Designing a minibinder against Csm2

The binder covers a largely helical surface of Csm2, a bacterial CRISPR system protein, where aromatic and aliphatic side chains lie among lysines and an arginine. The structures and binding effects described here are a model's predictions, presumably reasonable but not measured.

Target sequence: MNNINVQEKVEKYQNDKRYAVTTTQLRLLLSNAIIIKNKIQVETRKGDEISVKLANEIKYLLVKHIYQCGREPKVKNFDKEFHISEKIKEIGNSAKKFNDFYRYLEEIVAYMKYYESDK

Starting binder, 73 residues: MDYEEILEEFDEKILEIFADAINNNESEEELLAKLRELFAEYGDDFYDFEDEEFIKVLKGVGAPIHYLYYDNQ

Structure prediction before any mutation:
Amino acid sequence: MNNINVQEKVEKYQNDKRYAVTTTQLRLLLSNAIIIKNKIQVETRKGDEISVKLANEIKYLLVKHIYQCGREPKVKNFDKEFHISEKIKEIGNSAKKFNDFYRYLEEIVAYMKYYESDK
Amino acid sequence: MDYEEILEEFDEKILEIFADAINNNESEEELLAKLRELFAEYGDDFYDFEDEEFIKVLKGVGAPIHYLYYDNQ
Repeated sequence: MNNINVQEKVEKYQNDKRYAVTTTQLRLLLSNAIIIKNKIQVETRKGDEISVKLANEIKYLLVKHIYQCGREPKVKNFDKEFHISEKIKEIGNSAKKFNDFYRYLEEIVAYMKYYESDK
Repeated sequence: MDYEEILEEFDEKILEIFADAINNNESEEELLAKLRELFAEYGDDFYDFEDEEFIKVLKGVGAPIHYLYYDNQ
């Protein structure tokens, strides 16, 4: 069900290619997110709570993203459409919530790549 | 160094200031002081403030400051 909603939202969002963000413009967010994802995977912990250091990296991820939004109007529009900043803020120190966010972002990017090549 | 390279270097230094503020729990005042020093250091490079890209940099720092000091409480 959620996958269908994401695909439909990306398709509709990408209909106006003049204003839609490209996967190249999201490269900073993607590269920083995967680094954190990998660190969470290898972190030794007893539950869902990640270390303060990793939680600070998630704060920095959000800072970099909202800074980019200010620099690039297309990235800001993407943020508003898919609620990226809001979802990052909701992660706090939860490994599960970060993994859910990463999966959501990954789905969006996969559909964006599909529609970028679709003629 | 062309203008786009100067902007990229400037963006990197801005983000380093934010990274330090997060990692060291710096105050808004400490962060703003570092940003003012950075802007002064690059002042001759950004003498013409009508440049659209430089204006975007200035607008870009506001949201992270708000998040760190006003939303994250």

At the start, the binder's first helix lies against target Tyr60, Val63 and Tyr67, while its third helix covers target Val63, Ile66 and Tyr67. Acidic binder residues pair with target Arg71 and Lys89. Both chains happen to have a Tyr67. Each candidate is made from the running best, initially the starting design, and compared with it.

What does V61A do to the predicted binding strength?

Result: Predicted binding falls sharply. Binder Val61, in the third helix, rests against target Tyr67, and with alanine there is no reliable bound arrangement. Removing two methyl groups may leave that ring poorly supported. The starting design remains the running best.

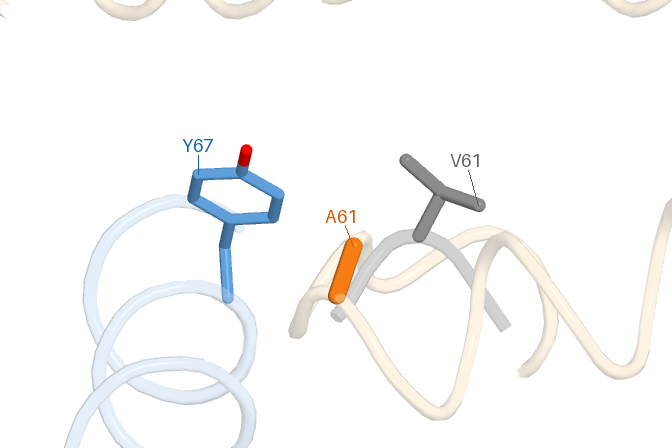
V61A laid onto the earlier design's pose beside target Tyr67, with the old side chain gray, the new one orange and the target residue blue. Throughout, dashed lines are the polar contacts of just the one model drawn; the text follows the consensus of the predictions, so the two can differ.

If we swap in A19V + D71I, does the binder hold onto the target any differently?

Result: Yes, it is predicted to lose much of its hold, and the pair is dropped. Binder Ala19, in the first helix, touches target Tyr60, and binder Asp71, in the third, forms a salt bridge with target Lys89. The candidate cannot be placed with confidence. Valine may crowd the tyrosine, and isoleucine has no charge to offer the lysine, but their effects cannot be separated.

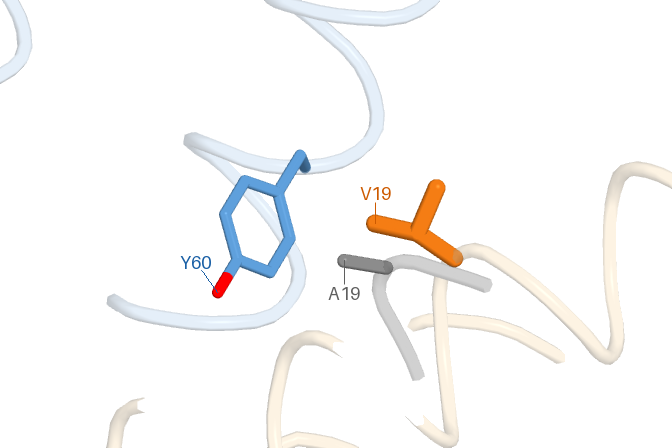
A19V laid onto the earlier design's pose, with target Tyr60.

Does the I14W + N72E candidate still hold on as well as before?

Result: No, its modelled hold is far weaker. Binder Ile14, in the first helix, sits against target Tyr67, whereas binder Asn72 lies in a loop with no lasting target contact. No convincing complex emerges after the replacements. A tryptophan too bulky for its space is plausible, though the loop change may contribute. Neither is kept.

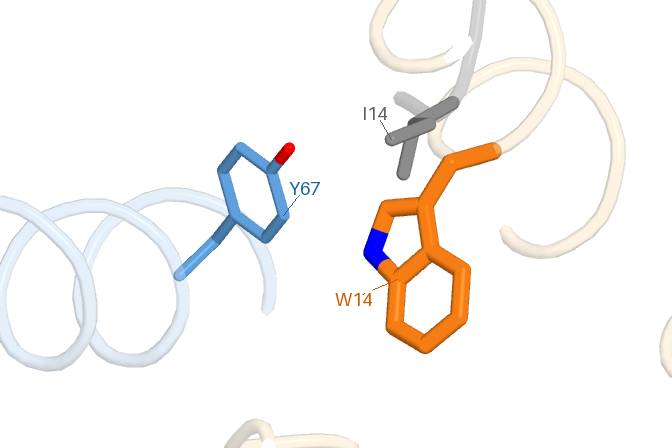
I14W beside target Tyr67.

How does D45R + D71E affect the computed binding strength?

Result: Computed binding strengthens, and this candidate becomes the running best. Binder Glu71 keeps the salt bridge that aspartate made with target Lys89, and its extra methylene may let the charges meet more comfortably. Binder position 45, in the second helix, makes no consistent target contact as either aspartate or arginine. The contacts do not reveal which replacement helps, and both are carried forward.

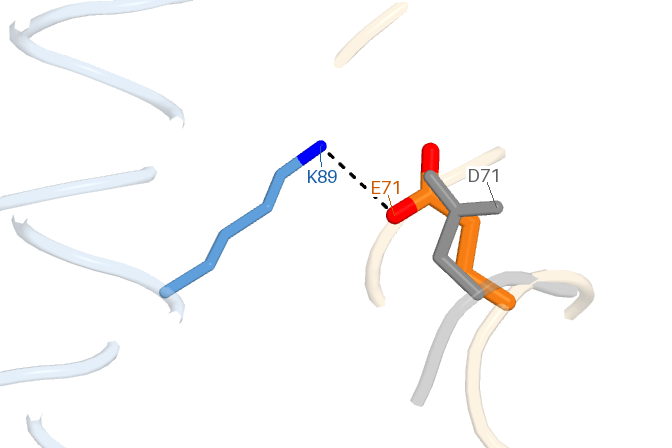
D71E with target Lys89.

With Y67F swapped in, does the binder hold on any differently?

Result: Not really; the prediction is about the same. In the binder's third helix, either ring lies against target Leu62, Val63, Ile66 and Lys89. This suggests that the ring does the work and the hydroxyl adds little. The running best keeps its tyrosine.

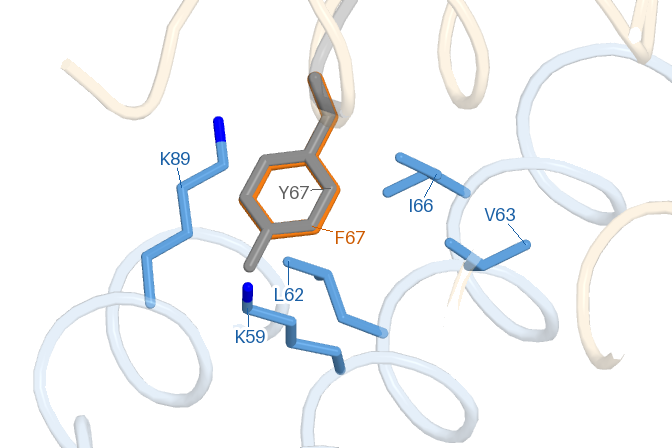
Binder Y67F among target Lys59, Leu62, Val63, Ile66 and Lys89.

Does L68I + E71K hold the target as well as the running best does?

Result: No, it is expected to hold much less well and is set aside. Binder position 68, in the third helix, touches target Val63 as leucine or isoleucine, but binder Lys71 loses the salt bridge to target Lys89. New contacts from binder Ile22 to target Val63 and from binder Tyr67 to target Lys59 do not compensate. Placing a positive charge near a lysine is a likely cost, although isoleucine's different branching could also matter.

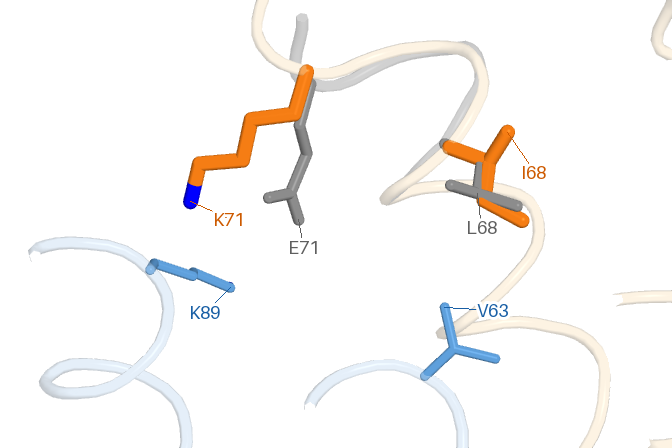
L68I + E71K with target Val63 and Lys89.

What is the impact of V61F on modelled binding strength?

Result: Modelled binding weakens, so valine stays. Binder Phe61 still meets target Tyr67, as valine does, so the contacts alone do not explain the decline. Together with the alanine result, it suggests that a medium-sized side chain fits this space best.

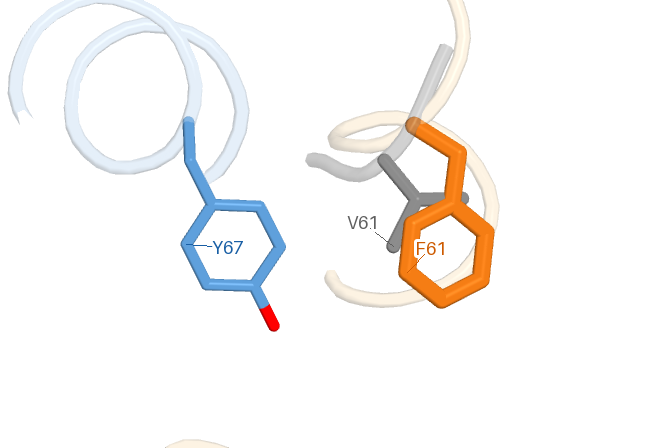
V61F next to target Tyr67.

If we introduce D11A + L15F, does the binder's grip change?

Result: Yes, the predicted grip is much weaker, and neither first-helix replacement is kept. Binder Asp11 lies against target Tyr67, hydrogen bonds to it and forms a salt bridge with target Arg71; alanine only grazes the tyrosine. Binder Phe15 retains leucine's packing against target Tyr60, Lys64 and Tyr67 but loses the backbone hydrogen bond to Tyr60. The missing polar interactions probably matter, though the cost cannot be assigned to one position.

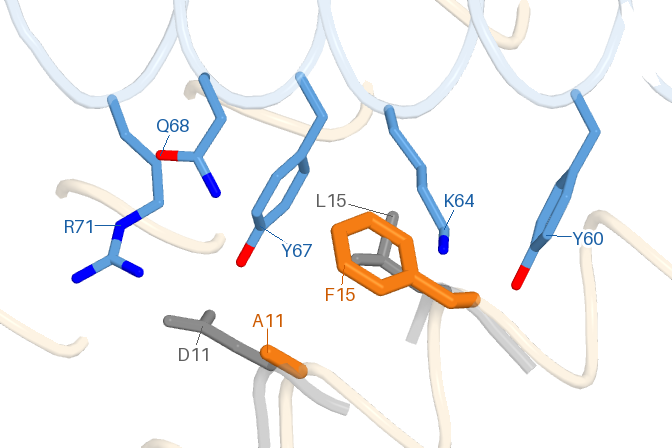
D11A + L15F with target Tyr60, Lys64, Tyr67, Gln68 and Arg71.

Does the P64V candidate still hold onto the target as well as before?

Result: Yes, and it is predicted to hold even better. Binder Val64, in the third helix, covers the same target residues as proline: Val63, Ile66 and Tyr67. Around it, binder Phe18 gains contact with target Tyr67, binder Ile22 with target Val63, and binder Tyr67 with target Lys59. Meanwhile, binder Val61 leaves target Tyr67 and binder Ala63 leaves target Ile66. Valine frees the backbone from proline's ring and restores an amide hydrogen, which may let the helices settle more favorably. P64V joins the running best.

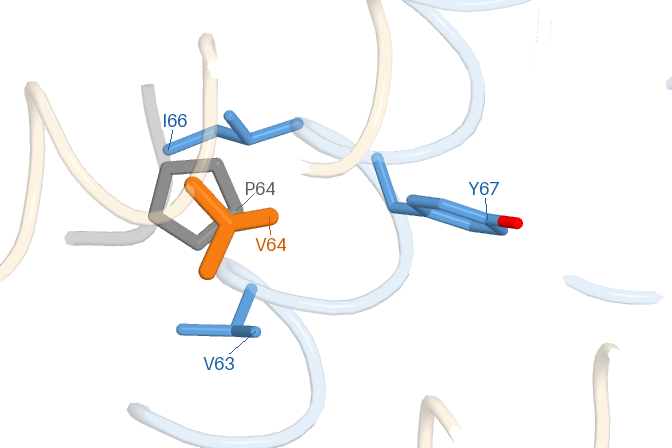
P64V against target Val63, Ile66 and Tyr67.

What happens to predicted binding strength with D11V + G60Y?

Result: Predicted binding drops steeply, and the pair is discarded. Valine cannot reproduce binder Asp11's polar bonds to target Tyr67 and Arg71. Binder Gly60, in the third helix, just brushes target Tyr67, Gly70 and Arg71, and a tyrosine may not fit there. With no dependable structure for this complex, both explanations remain inferences.

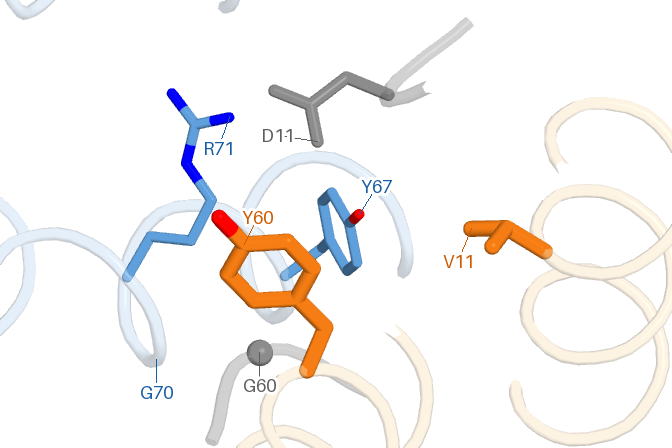
D11V + G60Y near target Tyr67, Gly70 and Arg71.

Does swapping in E53D + E71R change how the binder holds on?

Result: Yes, its computed hold loosens. In the third helix, binder Glu53 pairs with target Arg71 and binder Glu71 with target Lys89; neither new residue keeps a stable contact. Aspartate may be too short to reach, while arginine carries the same charge as the lysine. Binder Ile22, Tyr67 and Leu68 also lose touch with target Asn56, Lys59 and Val63, respectively. Both glutamates stay.

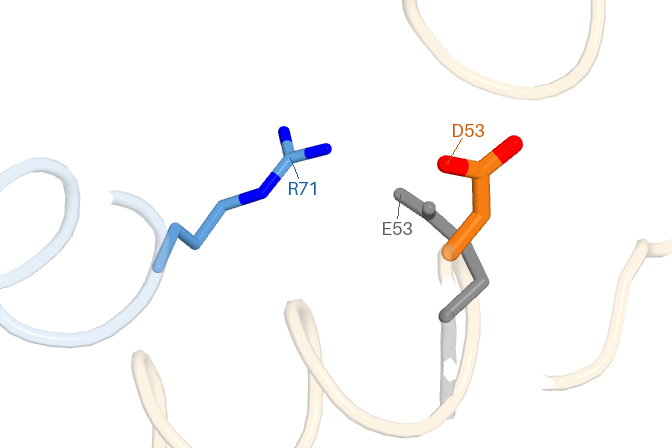
E53D with target Arg71.

Does F18V + K56E hold on as well as the running best?

Result: No, it is predicted to hold less well and is not kept. Binder Phe18, in the first helix, spans target Val63 and Tyr67, whereas the smaller valine scarcely reaches Val63. Binder Lys56, in the third helix, leans on target Arg71 and pairs with target Glu72; glutamate keeps the packing and moves the salt bridge to Arg71. The same three neighboring contacts disappear as in the previous candidate. Reduced hydrophobic coverage is a plausible cause, but the charge swap is not tested alone.

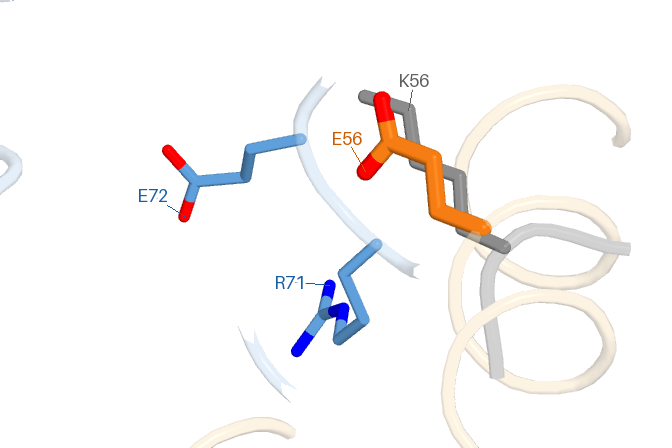
K56E beside target Arg71 and Glu72.

How does L15K alter the expected binding strength?

Result: Expected binding decreases, so leucine stays. Binder Leu15 nestles among target Tyr60, Lys64 and Tyr67, with a backbone hydrogen bond to Tyr60. Lysine retains only the Tyr67 contact, and binder Leu68 separates from target Val63. A positive charge probably sits poorly among two rings and another lysine.

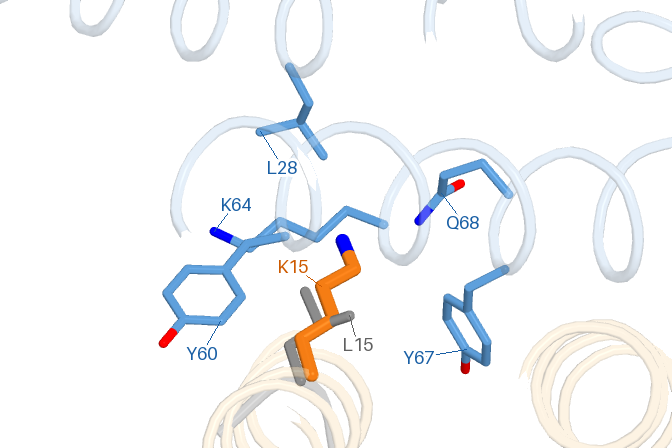
L15K with target Leu28, Tyr60, Lys64, Tyr67 and Gln68.

If we swap in I22Y + L68Y, is the hold any different?

Result: Yes, the modelled hold is far weaker. Binder Ile22, in the first helix, touches target Asn56, Lys59, Tyr60 and Val63; tyrosine reaches only Lys59, although it adds a hydrogen bond there. Binder Tyr68 keeps leucine's contact with target Val63. Elsewhere, binder Leu15 loses its backbone hydrogen bond, and binder Phe18 and Tyr67 lose target Tyr67 and Lys59, respectively. One or both larger rings may disturb the fit, and neither is adopted.

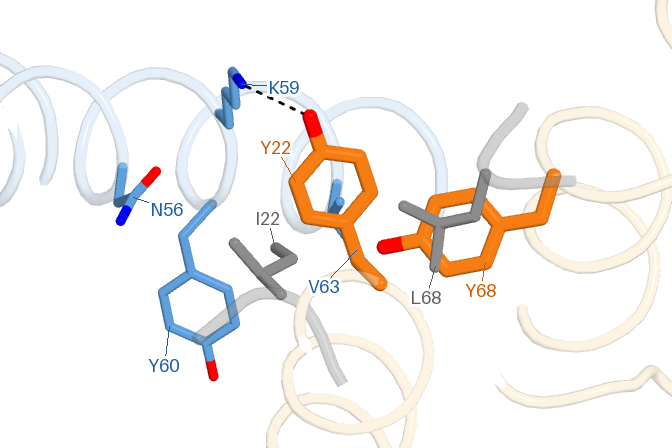
I22Y + L68Y with target Asn56, Lys59, Tyr60 and Val63.

Does the D11L + Y67F candidate keep as good a hold as before?

Result: No, its predicted hold is much poorer, and the running best is unchanged. Binder Leu11 still touches target Tyr67 but lacks aspartate's hydrogen bond and salt bridge. Binder Phe67 keeps target Leu62, Val63 and Ile66 while losing Lys59 and Lys89. Binder Ile14 and Leu15 both come away from target Tyr67, and Leu15 from target Lys64 too. Since Y67F alone changes little, D11L is the likelier cause, although that comparison predates P64V.

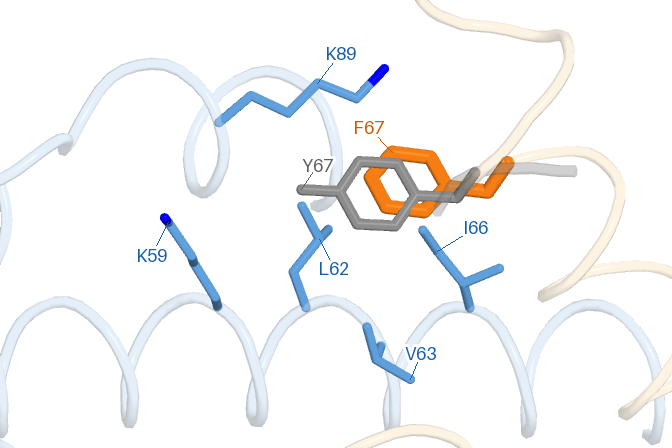
Binder Y67F with target Lys59, Leu62, Val63, Ile66 and Lys89.

What effect does V64W have on computed binding strength?

Result: Computed binding falls greatly, so valine is retained. Binder Val64 fits against target Val63, Ile66 and Tyr67, while the tryptophan candidate has no trustworthy placement. A site that accepts proline and valine probably lacks room for a double ring.

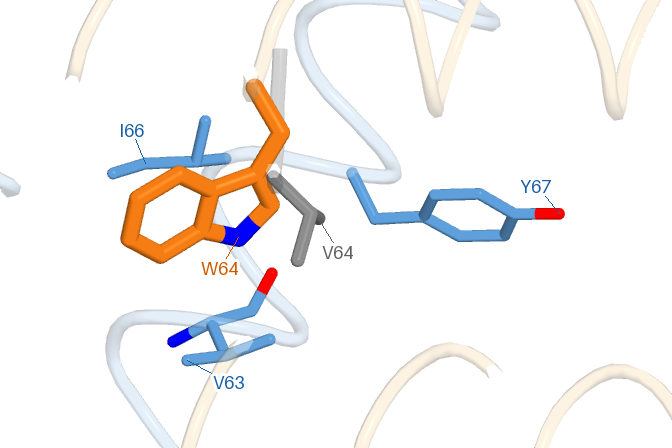
V64W against target Val63, Ile66 and Tyr67.

The best design overall carries D45R + P64V + D71E. It is predicted to bind better than the start, and its interface is modelled with confidence.

Final sequence: MDYEEILEEFDEKILEIFADAINNNESEEELLAKLRELFAEYGDRFYDFEDEEFIKVLKGVGAVIHYLYYENQ

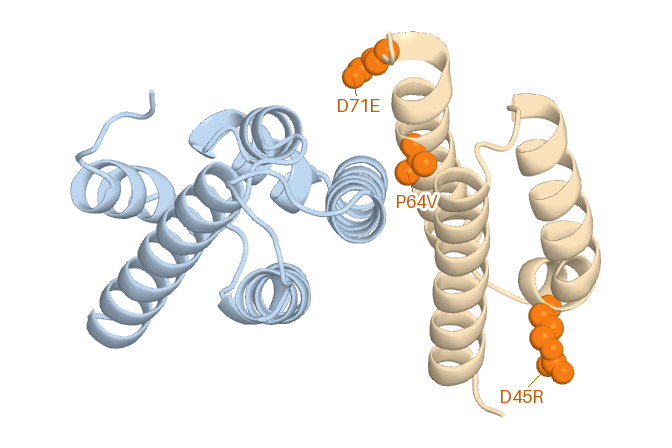
The whole final complex, with the target pale blue, the binder pale orange and the side chains of D45R + P64V + D71E as orange spheres.

What does this target want from a binder? The predictions favor closely fitted hydrophobic side chains over target Tyr60, Val63, Ile66 and Tyr67. The binder's first helix supplies aliphatic Ile14, Leu15 and Ile22, aromatic Phe18 and small Ala19. Its third helix supplies compact Val64, Leu68 and an aromatic ring at position 67. Valine is also preferred at binder position 61, at least while position 64 is proline.

Around that core, the predictions favor complementary charges: binder Asp11 for target Tyr67 and Arg71, binder Glu53 for target Arg71, binder Lys56 for target Glu72, and binder Glu71 for target Lys89. On the binder, single replacements argue against lysine at 15, alanine or phenylalanine at 61, and tryptophan at 64. Paired replacements argue, less conclusively, against removing the acids at 11 and 71, shortening the side chains at 18 and 53, and putting large rings at 14, 22, 60 or 68.